# Designing a nanobody against an ArsR-type helix-turn-helix protein

The target is an HTH arsR-type domain-containing protein from the unclassified Parcubacteria group.

Target sequence: MKYSEVERKYKALANRRRLEIINFLAKESKSTVGVIAEKMKLSFNATSRHLQVLKTSGFVESEQVGLEQYYFIADKNDIFIKHILSIL

Starting nanobody, numbered sequentially along the chain: QVQLQESGGGLVQPGGSLRLSCAASGLTSSIYMMGWFRQAPGKEREFVAMIPWRYSVADYADSVKGRFTISRDNGKNTVYLQMDSLKPEDTAVYYCAADSRYTPDVEDEKKYSSWGQGTQVTVSS

This is the structural model for those sequences.
């Protein structure tokens, strides 16, 4: 893994809201943008932006089901994911 | 194919209030989100507010936060914009918009496939 890739992964996790989202998805297996926004008490757009940062860094993935976009942890065995969940 | 019709515009003094309504008809089961944009004379159309059809969270432009409230009544297929503490710079044609898909760029007018004809709001001293 290159230094720049590691940096991007740590920067994506250096945010309270993104850590909360990861913890929520670990518990719920998957969820929609709207449900996450309600749980986090964030605007819809702010929640979408956090999820895009997590997706770009490879921590979450999404799939369309009907009108909804579901997000879920991409790899539960990811070393970064396992580490942060062990200390939360 | 969703048709949108705005109402509730008018003339109001600074500090006053108006409530806009946007009634949706046609294929309303396909609505994912609805919102409001506005266009002042000689300016580009700008985002005001949006609300997803099935969730309670909403988004607002910074210029209207704390003064405007978007809400919906799904039983009437209607979205409302309560505008309080109106200022002369709020003078514009207000457009209702809707789309059938999730998008991370909810403030981008190009992401909305359905539009109303507009209702004039004039805030004049």
């Amino acid at each position: 893994m290159k230094y720049s890739e590691v940096e991007r992964k740590y920067k994506a996790l250096a945010n309270r809201r993104r850590l909360e989202i990861i913890n929520f998805l670990a518990k719920e297996s998957k969820s929609t943008v709207g449900v996450i926004a309600e749980k986090m008490k964030l605007s819809f757009n702010a929640t979408s932006r956090h999820l895009q940062v997590l997706k770009t860094s490879g921590f979450v993935e999404s799939e369309q089901v009907g009108l909804e976009q579901y997000y879920f942890i991409a790899d539960k065995n990811d070393i970064f994911i396992k580490h942060i969940l062990s200390i939360l | 194919q969703v048709q949108l019709q705005e109402s509730g515009g008018g003339l109001v003094q600074p500090g006053g209030s108006l409530r806009l309504s946007c009634a949706a008809s046609g294929l309303t089961s396909s609505i994912y989100m609805m919102g409001w944009f506005r266009q002042a004379p000689g300016k580009e159309r700008e985002f005001v507010a949006m609300i997803p059809w099935r969730y309670s969270v909403a988004d607002y432009a910074d210029s209207v936060k704390g003064r405007f409230t978007i809400s919906r009544d799904n039983g009437k297929n209607t979205v409302y914009l309560q505008m309080d503490s109106l200022k002369p710079e709020d003078t514009a044609v207000y457009y209702c918009a809707a789309d059938s898909r999730y998008t991370p760029d909810v403030e981008d007018e190009k992401k909305y496939s359905s539009w109303g004809q507009g209702t004039q709001v004039t805030v004049s001293s």

All structures and binding outcomes here are computed predictions, with nothing measured in an assay.

## Around the target's Phe44

The first trial makes two nanobody mutations, Pro52→Leu in CDR2 and Pro104→Met in CDR3. Pro52 rests on the target's Phe44, while Pro104 only grazes its Asn45, Ser48 and Gln52. The pair outperforms the start by a wide margin in silico and becomes the parent sequence, the base for further mutations. Leu52 stays on Phe44, Met104 lies along the target's Ser48, Arg49 and Gln52, and the binder's Ala58 gains a backbone hydrogen bond to Phe44. Better nonpolar packing may be responsible, but this trial cannot divide the credit.

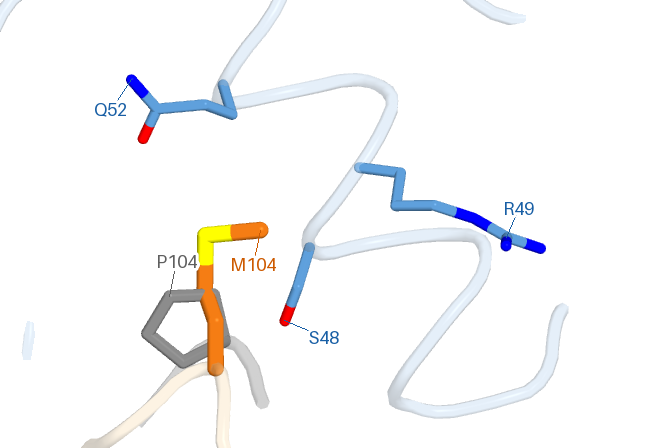
Pro104→Met beside Ser48, Arg49 and Gln52, with the old side chain gray, the new one orange and target residues blue. Throughout, dashed lines are the polar contacts of just the one model drawn; some don't hold up in repeat predictions, and the text doesn't count them.

Next come Met34→Val in CDR1 and Ala58→Thr in CDR2. Met34 has no lasting contact with the target, and Ala58 bonds to it through the backbone. The combination is predicted to be advantageous, and both mutations join the parent sequence. The contacts are unchanged and offer no explanation, though both new residues are β-branched and might steady the nanobody's strands.

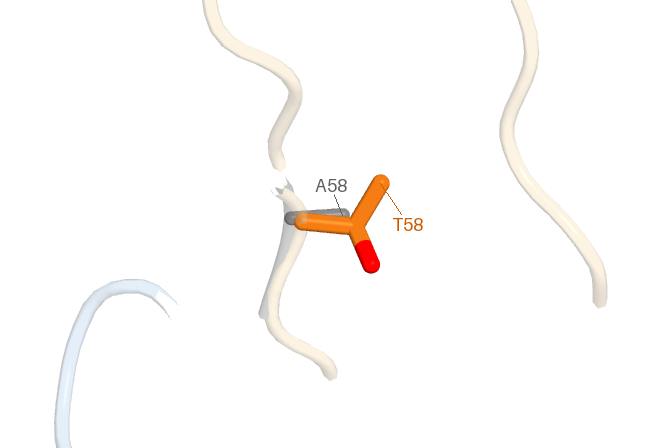
Ala58→Thr, with no target residue near enough to draw.

Tyr32→Phe and Leu52→Tyr alter a CDR1 residue touching the target's Leu67 and the leucine on its Phe44. This variant badly underperforms in silico. It has no reliable docked position, so there are no new contacts to read.

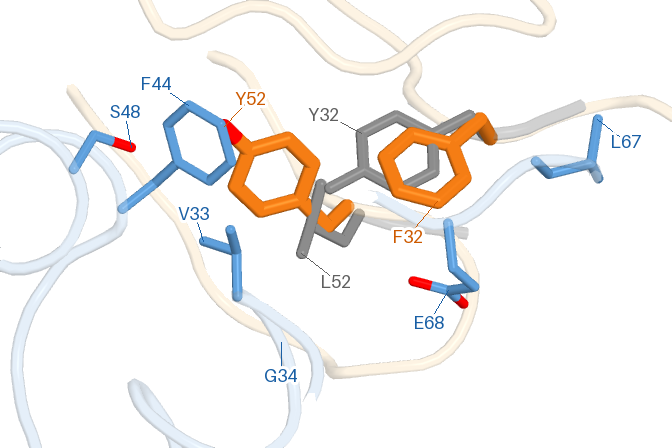
Tyr32→Phe and Leu52→Tyr overlaid on the parent's pose, near the target's Val33, Phe44, Leu67 and Glu68.

Leu52→Val is paired with Tyr55→Asp. Leu52 meets the target's Phe44, while Tyr55 in CDR2 covers its Gly34, Val35, Glu38 and Glu68 and hydrogen-bonds to Thr32 and Glu68. The prediction is severe damage, again without a dependable pose. Aspartate would put a negative charge near two glutamates, and valine might fall short of Phe44. Either could be responsible.

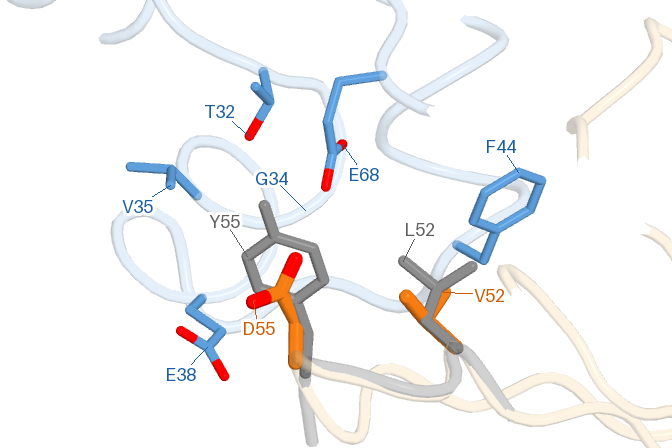
Tyr55→Asp and Leu52→Val overlaid on the parent's pose, near the target's Thr32, Glu38, Phe44 and Glu68.

Leu52→Tyr is then tried alone, replacing the leucine against the target's Phe44. It is predicted to be highly damaging, and the complex cannot be placed with confidence. The space probably cannot hold a tyrosine ring. This mutation could account for the earlier double mutant's result, leaving Tyr32→Phe unjudged.

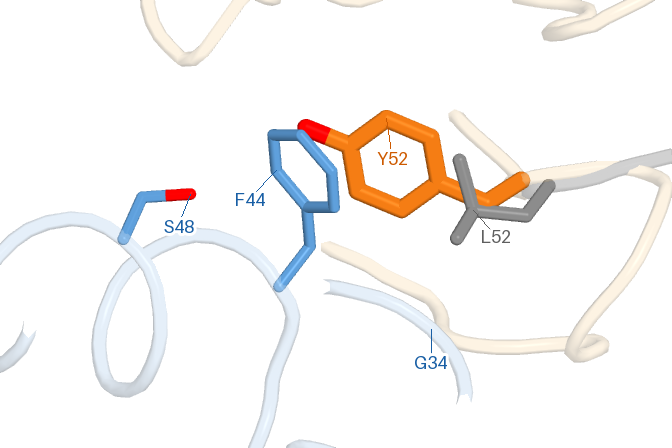
Leu52→Tyr overlaid on the parent's pose, beside the target's Gly34, Phe44 and Ser48.

## The target's Leu67 loop and Glu38

Asp99→Leu changes a CDR3 residue that makes no persistent target contact. It outperforms the parent sequence in silico and is carried forward. Leu99 also stays off the target, but other binder residues gain contacts: Tyr32 with Glu68, Met33 with Phe44, and Tyr102 with Leu67 through a backbone hydrogen bond. Replacing a charge with a hydrophobic side chain may settle the loops into a better shape.

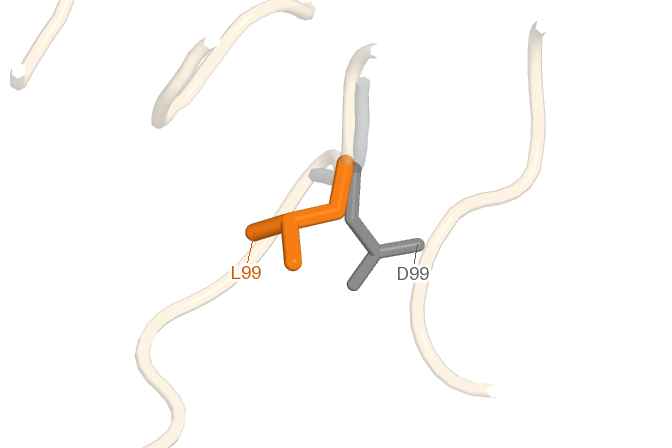
Asp99→Leu, with no target residue within drawing range.

Tyr32→Met replaces the ring that now lies against the target's Leu67 and Glu68. The variant falls far below the parent sequence in silico. Met32 reaches only Leu67. Elsewhere in the binder, Tyr55 stops packing against Glu68, Asp59 loses its hydrogen bond to Ser43, and Tyr102 loses its bond to Leu67. The tyrosine seems to brace the surrounding interface.

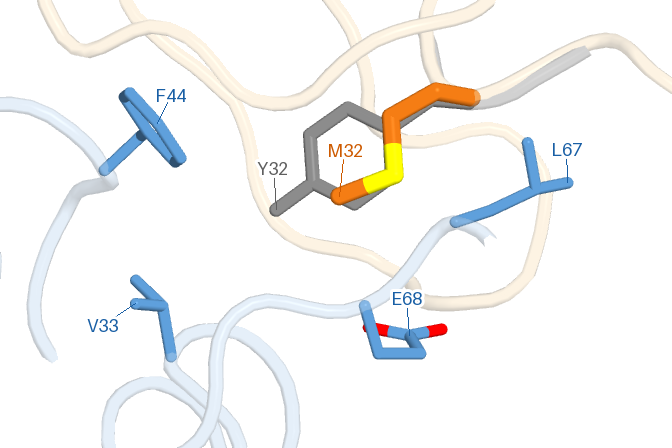
Tyr32→Met near the target's Val33, Phe44, Leu67 and Glu68.

Ser56→Asp in CDR2 comes with Val106→Gly in CDR3. Ser56 bonds through its backbone to the target's Glu38, and Val106 touches Phe44. The pair is predicted to be tolerated, with no real gain, so the parent sequence stands. Asp56 keeps the backbone bond but brings like charges together, and Gly106 leaves the target. New hydrogen bonds from the binder's Asp59 and Glu107 to the target's Asn45 may offset those costs.

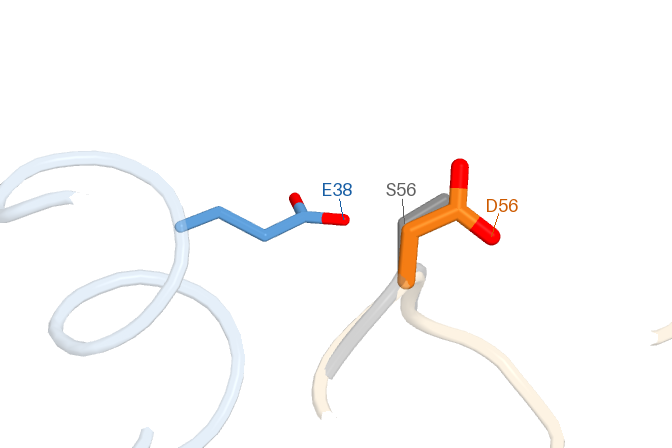
Ser56→Asp beside the target's Glu38.

Tyr32→Arg and Ser56→Arg put positive charges at the positions contacting the target's Leu67 and Glu68, and its Glu38, respectively. Together they are predicted to be very damaging, and no trustworthy pose emerges. Nearby glutamates do not guarantee a salt bridge. Losing the Tyr32 ring could be enough, given the methionine result, although Arg56 may contribute.

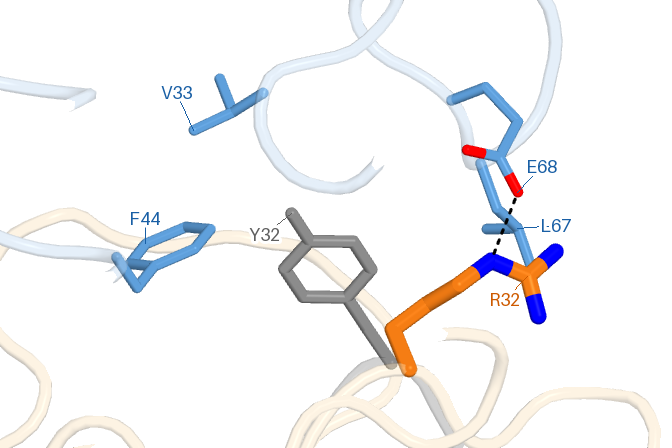
Tyr32→Arg near the target's Val33, Phe44, Leu67 and Glu68.

## CDR2 and the rim of the interface

Thr58→Asn and Asp59→Tyr change neighbors in CDR2. Thr58 shares a backbone hydrogen bond with the target's Phe44, while Asp59 bonds to Ser43 and the backbone of Asn45. The variant underperforms in silico. Asn58 preserves its bond, and Tyr59 bonds to Asn45 but gives up Ser43. A small carboxylate plausibly suits the exposed backbone NH groups at the start of this target helix, though the two mutations are not separated.

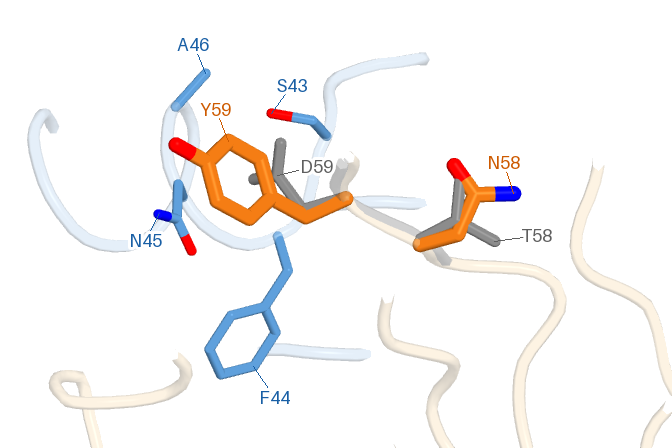
Asp59→Tyr and Thr58→Asn beside the target's Ser43, Phe44, Asn45 and Ala46.

Ile31→Leu in CDR1 and Arg54→Ser in CDR2 involve peripheral residues: both brush the target's Leu67, and Arg54 also skims Glu68. The pair is predicted to be damaging. Leu31 remains marginal and Ser54 loses touch. Arginine's attraction to Glu68 may matter, but such faint contacts explain little.

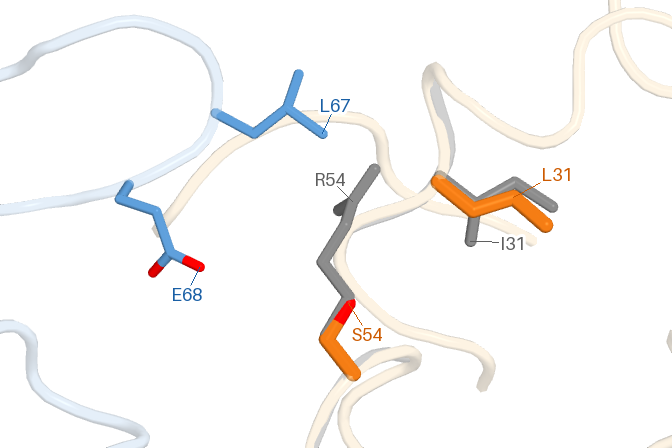
Ile31→Leu and Arg54→Ser near the target's Leu67 and Glu68.

Val57→Asn in CDR2 is combined with Ser100→Thr in CDR3. Val57 nestles against the target's Ala37 and Phe44, whereas Ser100 just reaches Leu67. In silico, this variant underperforms heavily. Thr100 remains peripheral, and Asn57 makes only glancing contacts, none with Phe44. The binder also loses Asp59's bond to Ser43 and Met104's contact with Ser48. A polar amide on a nonpolar patch is the likelier cause.

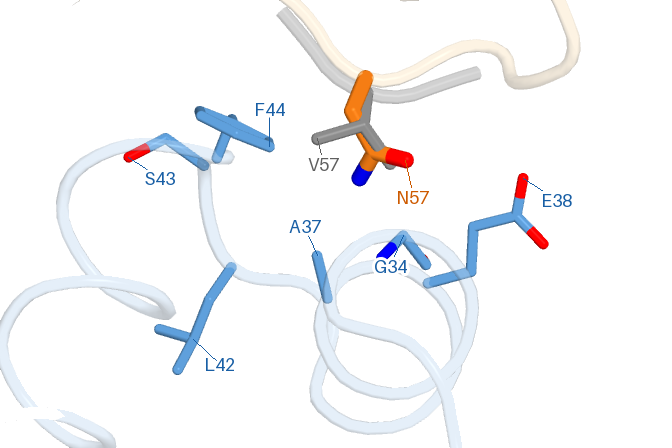
Val57→Asn among the target's Gly34, Ala37, Glu38, Leu42, Ser43 and Phe44.

Arg101→Tyr swaps a CDR3 residue that leans on the target's Gln64. The change is predicted to be tolerated, without an advantage, and is not kept. Tyr101 only brushes Gln64 and Leu67, and the binder's Tyr32 slips off Glu68. The arginine's contact appears dispensable.

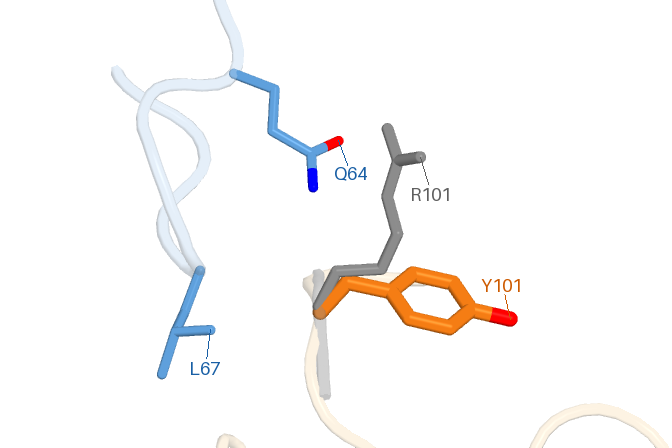
Arg101→Tyr near the target's Gln64 and Leu67.

Ser29→Ile in CDR1 accompanies Val57→Tyr. Ser29 hardly meets the target's Leu67, and Val57 sits on its Ala37 and Phe44. The parent sequence outperforms this pair in silico. Ile29 stays marginal, while Tyr57 adds contact with Glu38 and hydrogen bonds to the backbone of Leu42 and Phe44. However, the binder's Tyr55 trades its bonds to Thr32 and Glu68 for one to Glu38, and Met33 leaves Phe44. The larger ring may win its contacts by displacing its neighbors.

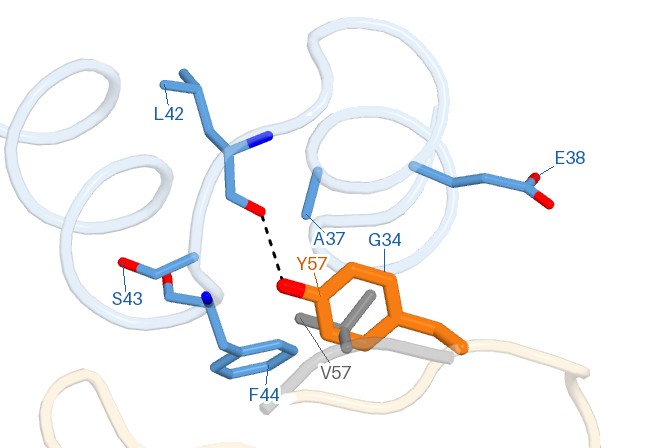
Val57→Tyr beside the target's Ala37, Glu38, Leu42 and Phe44.

## CDR3 and its neighboring loops

Ser56→His is tried with Tyr102→Gln. Ser56 has its backbone bond to the target's Glu38. Tyr102, in CDR3, contacts the target's Val33, Phe44 and Gln69 and hydrogen-bonds to Ser48 and the Leu67 backbone. The predicted damage is large. His56 retains its bond, while Gln102 gains one to the Gln69 backbone but loses Phe44 and Ser48. The missing aromatic ring and hydroxyl are the more probable explanation, although histidine is not tested alone.

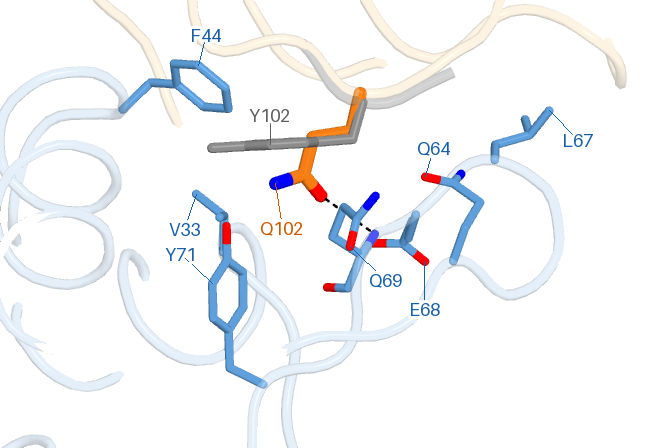
Tyr102→Gln near the target's Val33, Phe44, Leu67 and Gln69.

Ser29→Ala and Ile31→Phe change two CDR1 residues at the fringe of the target's Leu67. The result is predicted to be damaging. Both replacements remain at the fringe, so the contacts give no clear reason. The binder's Tyr32 gains contact with the target's Phe44, as it does in several other weaker variants, so that contact is no sign of progress.

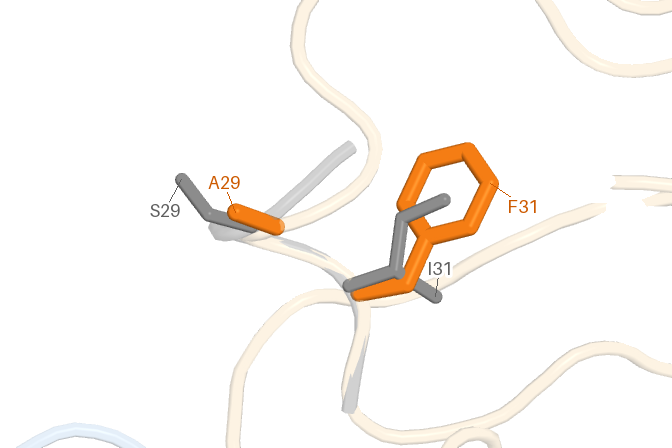
Ser29→Ala and Ile31→Phe, with no target residue close enough to show.

Tyr55→Ile and Arg101→Phe replace the tyrosine bonded to the target's Thr32 and Glu68 and the arginine on its Gln64. This design underperforms sharply in silico. Ile55 still covers Gly34, Val35 and Glu38 but makes neither hydrogen bond, and the binder's Ser56 loses its bond to Glu38. Phe101 makes only light contact. Because a similar ring is tolerated at 101, the loss of Tyr55 is the stronger suspect.

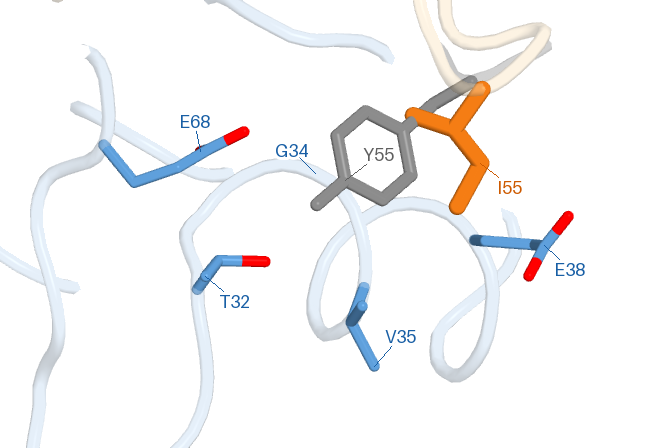
Tyr55→Ile beside the target's Thr32, Gly34, Val35, Glu38 and Glu68.

Met104→Pro restores the starting residue where methionine lies against the target's Ser48 and Gln52. The reversion is predicted to be neutral, and the parent sequence keeps methionine. Pro104 merely skims Phe44, Asn45 and Ser48. This suggests that Pro52→Leu supplies most of the first trial's gain, although the surrounding sequence has since changed.

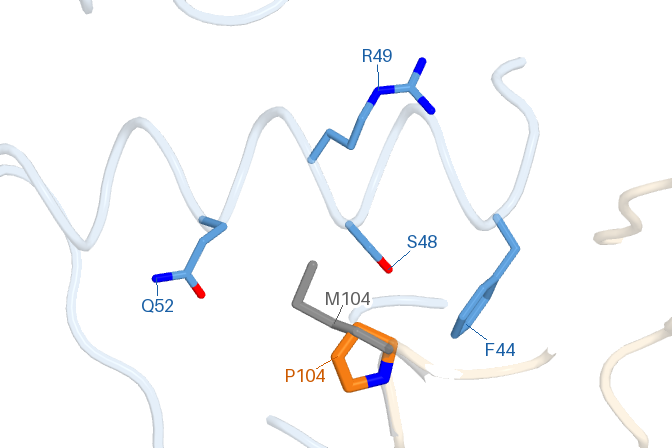
Met104→Pro near the target's Phe44, Ser48, Arg49 and Gln52.

## What the target wants from a binder

The best design carries Met34→Val, Pro52→Leu, Ala58→Thr, Asp99→Leu and Pro104→Met. It far outperforms the start in silico, with a confidently predicted interface.

Final sequence: QVQLQESGGGLVQPGGSLRLSCAASGLTSSIYMVGWFRQAPGKEREFVAMILWRYSVTDYADSVKGRFTISRDNGKNTVYLQMDSLKPEDTAVYYCAALSRYTMDVEDEKKYSSWGQGTQVTVSS

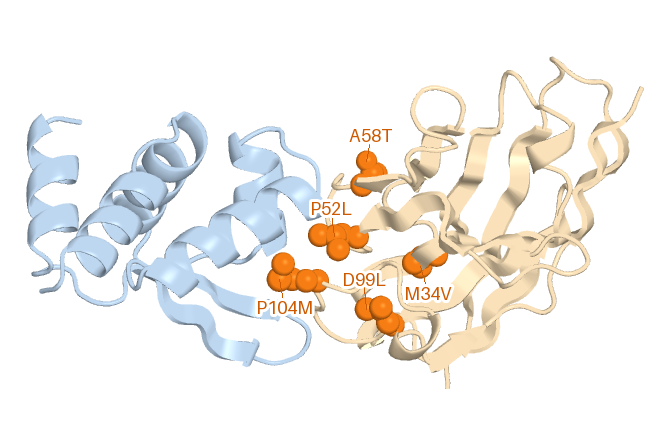
The final complex, with the target pale blue, the binder pale orange and side chains that differ from the start as orange spheres.

The predictions favor a close-fitting hydrophobic surround for the target's Phe44, supplied by the binder's Met33, Met50, Leu52, Val57, Tyr102 and Val106. Medium-sized aliphatic side chains suit positions 52 and 57. Behind the interface, leucine is preferred to aspartate at 99.

They also favor three binder tyrosines: Tyr32 against the target's Leu67 and Glu68, Tyr55 bonding to its Thr32 and Glu68, and Tyr102 reaching its Phe44 and Ser48. Asp59 provides polar contacts to the target's Ser43 and Asn45, supported by backbone bonds from binder positions 56 and 58. Positions 101 and 104 allow some variation.

The changes to avoid, on these predictions, are tyrosine at 52 and methionine at 32 and, with less certainty because they come from paired mutations, a bulky or polar residue at 57 and the loss of either ring at 55 or 102. Extra contacts appear to be worth little when they disturb those already in place.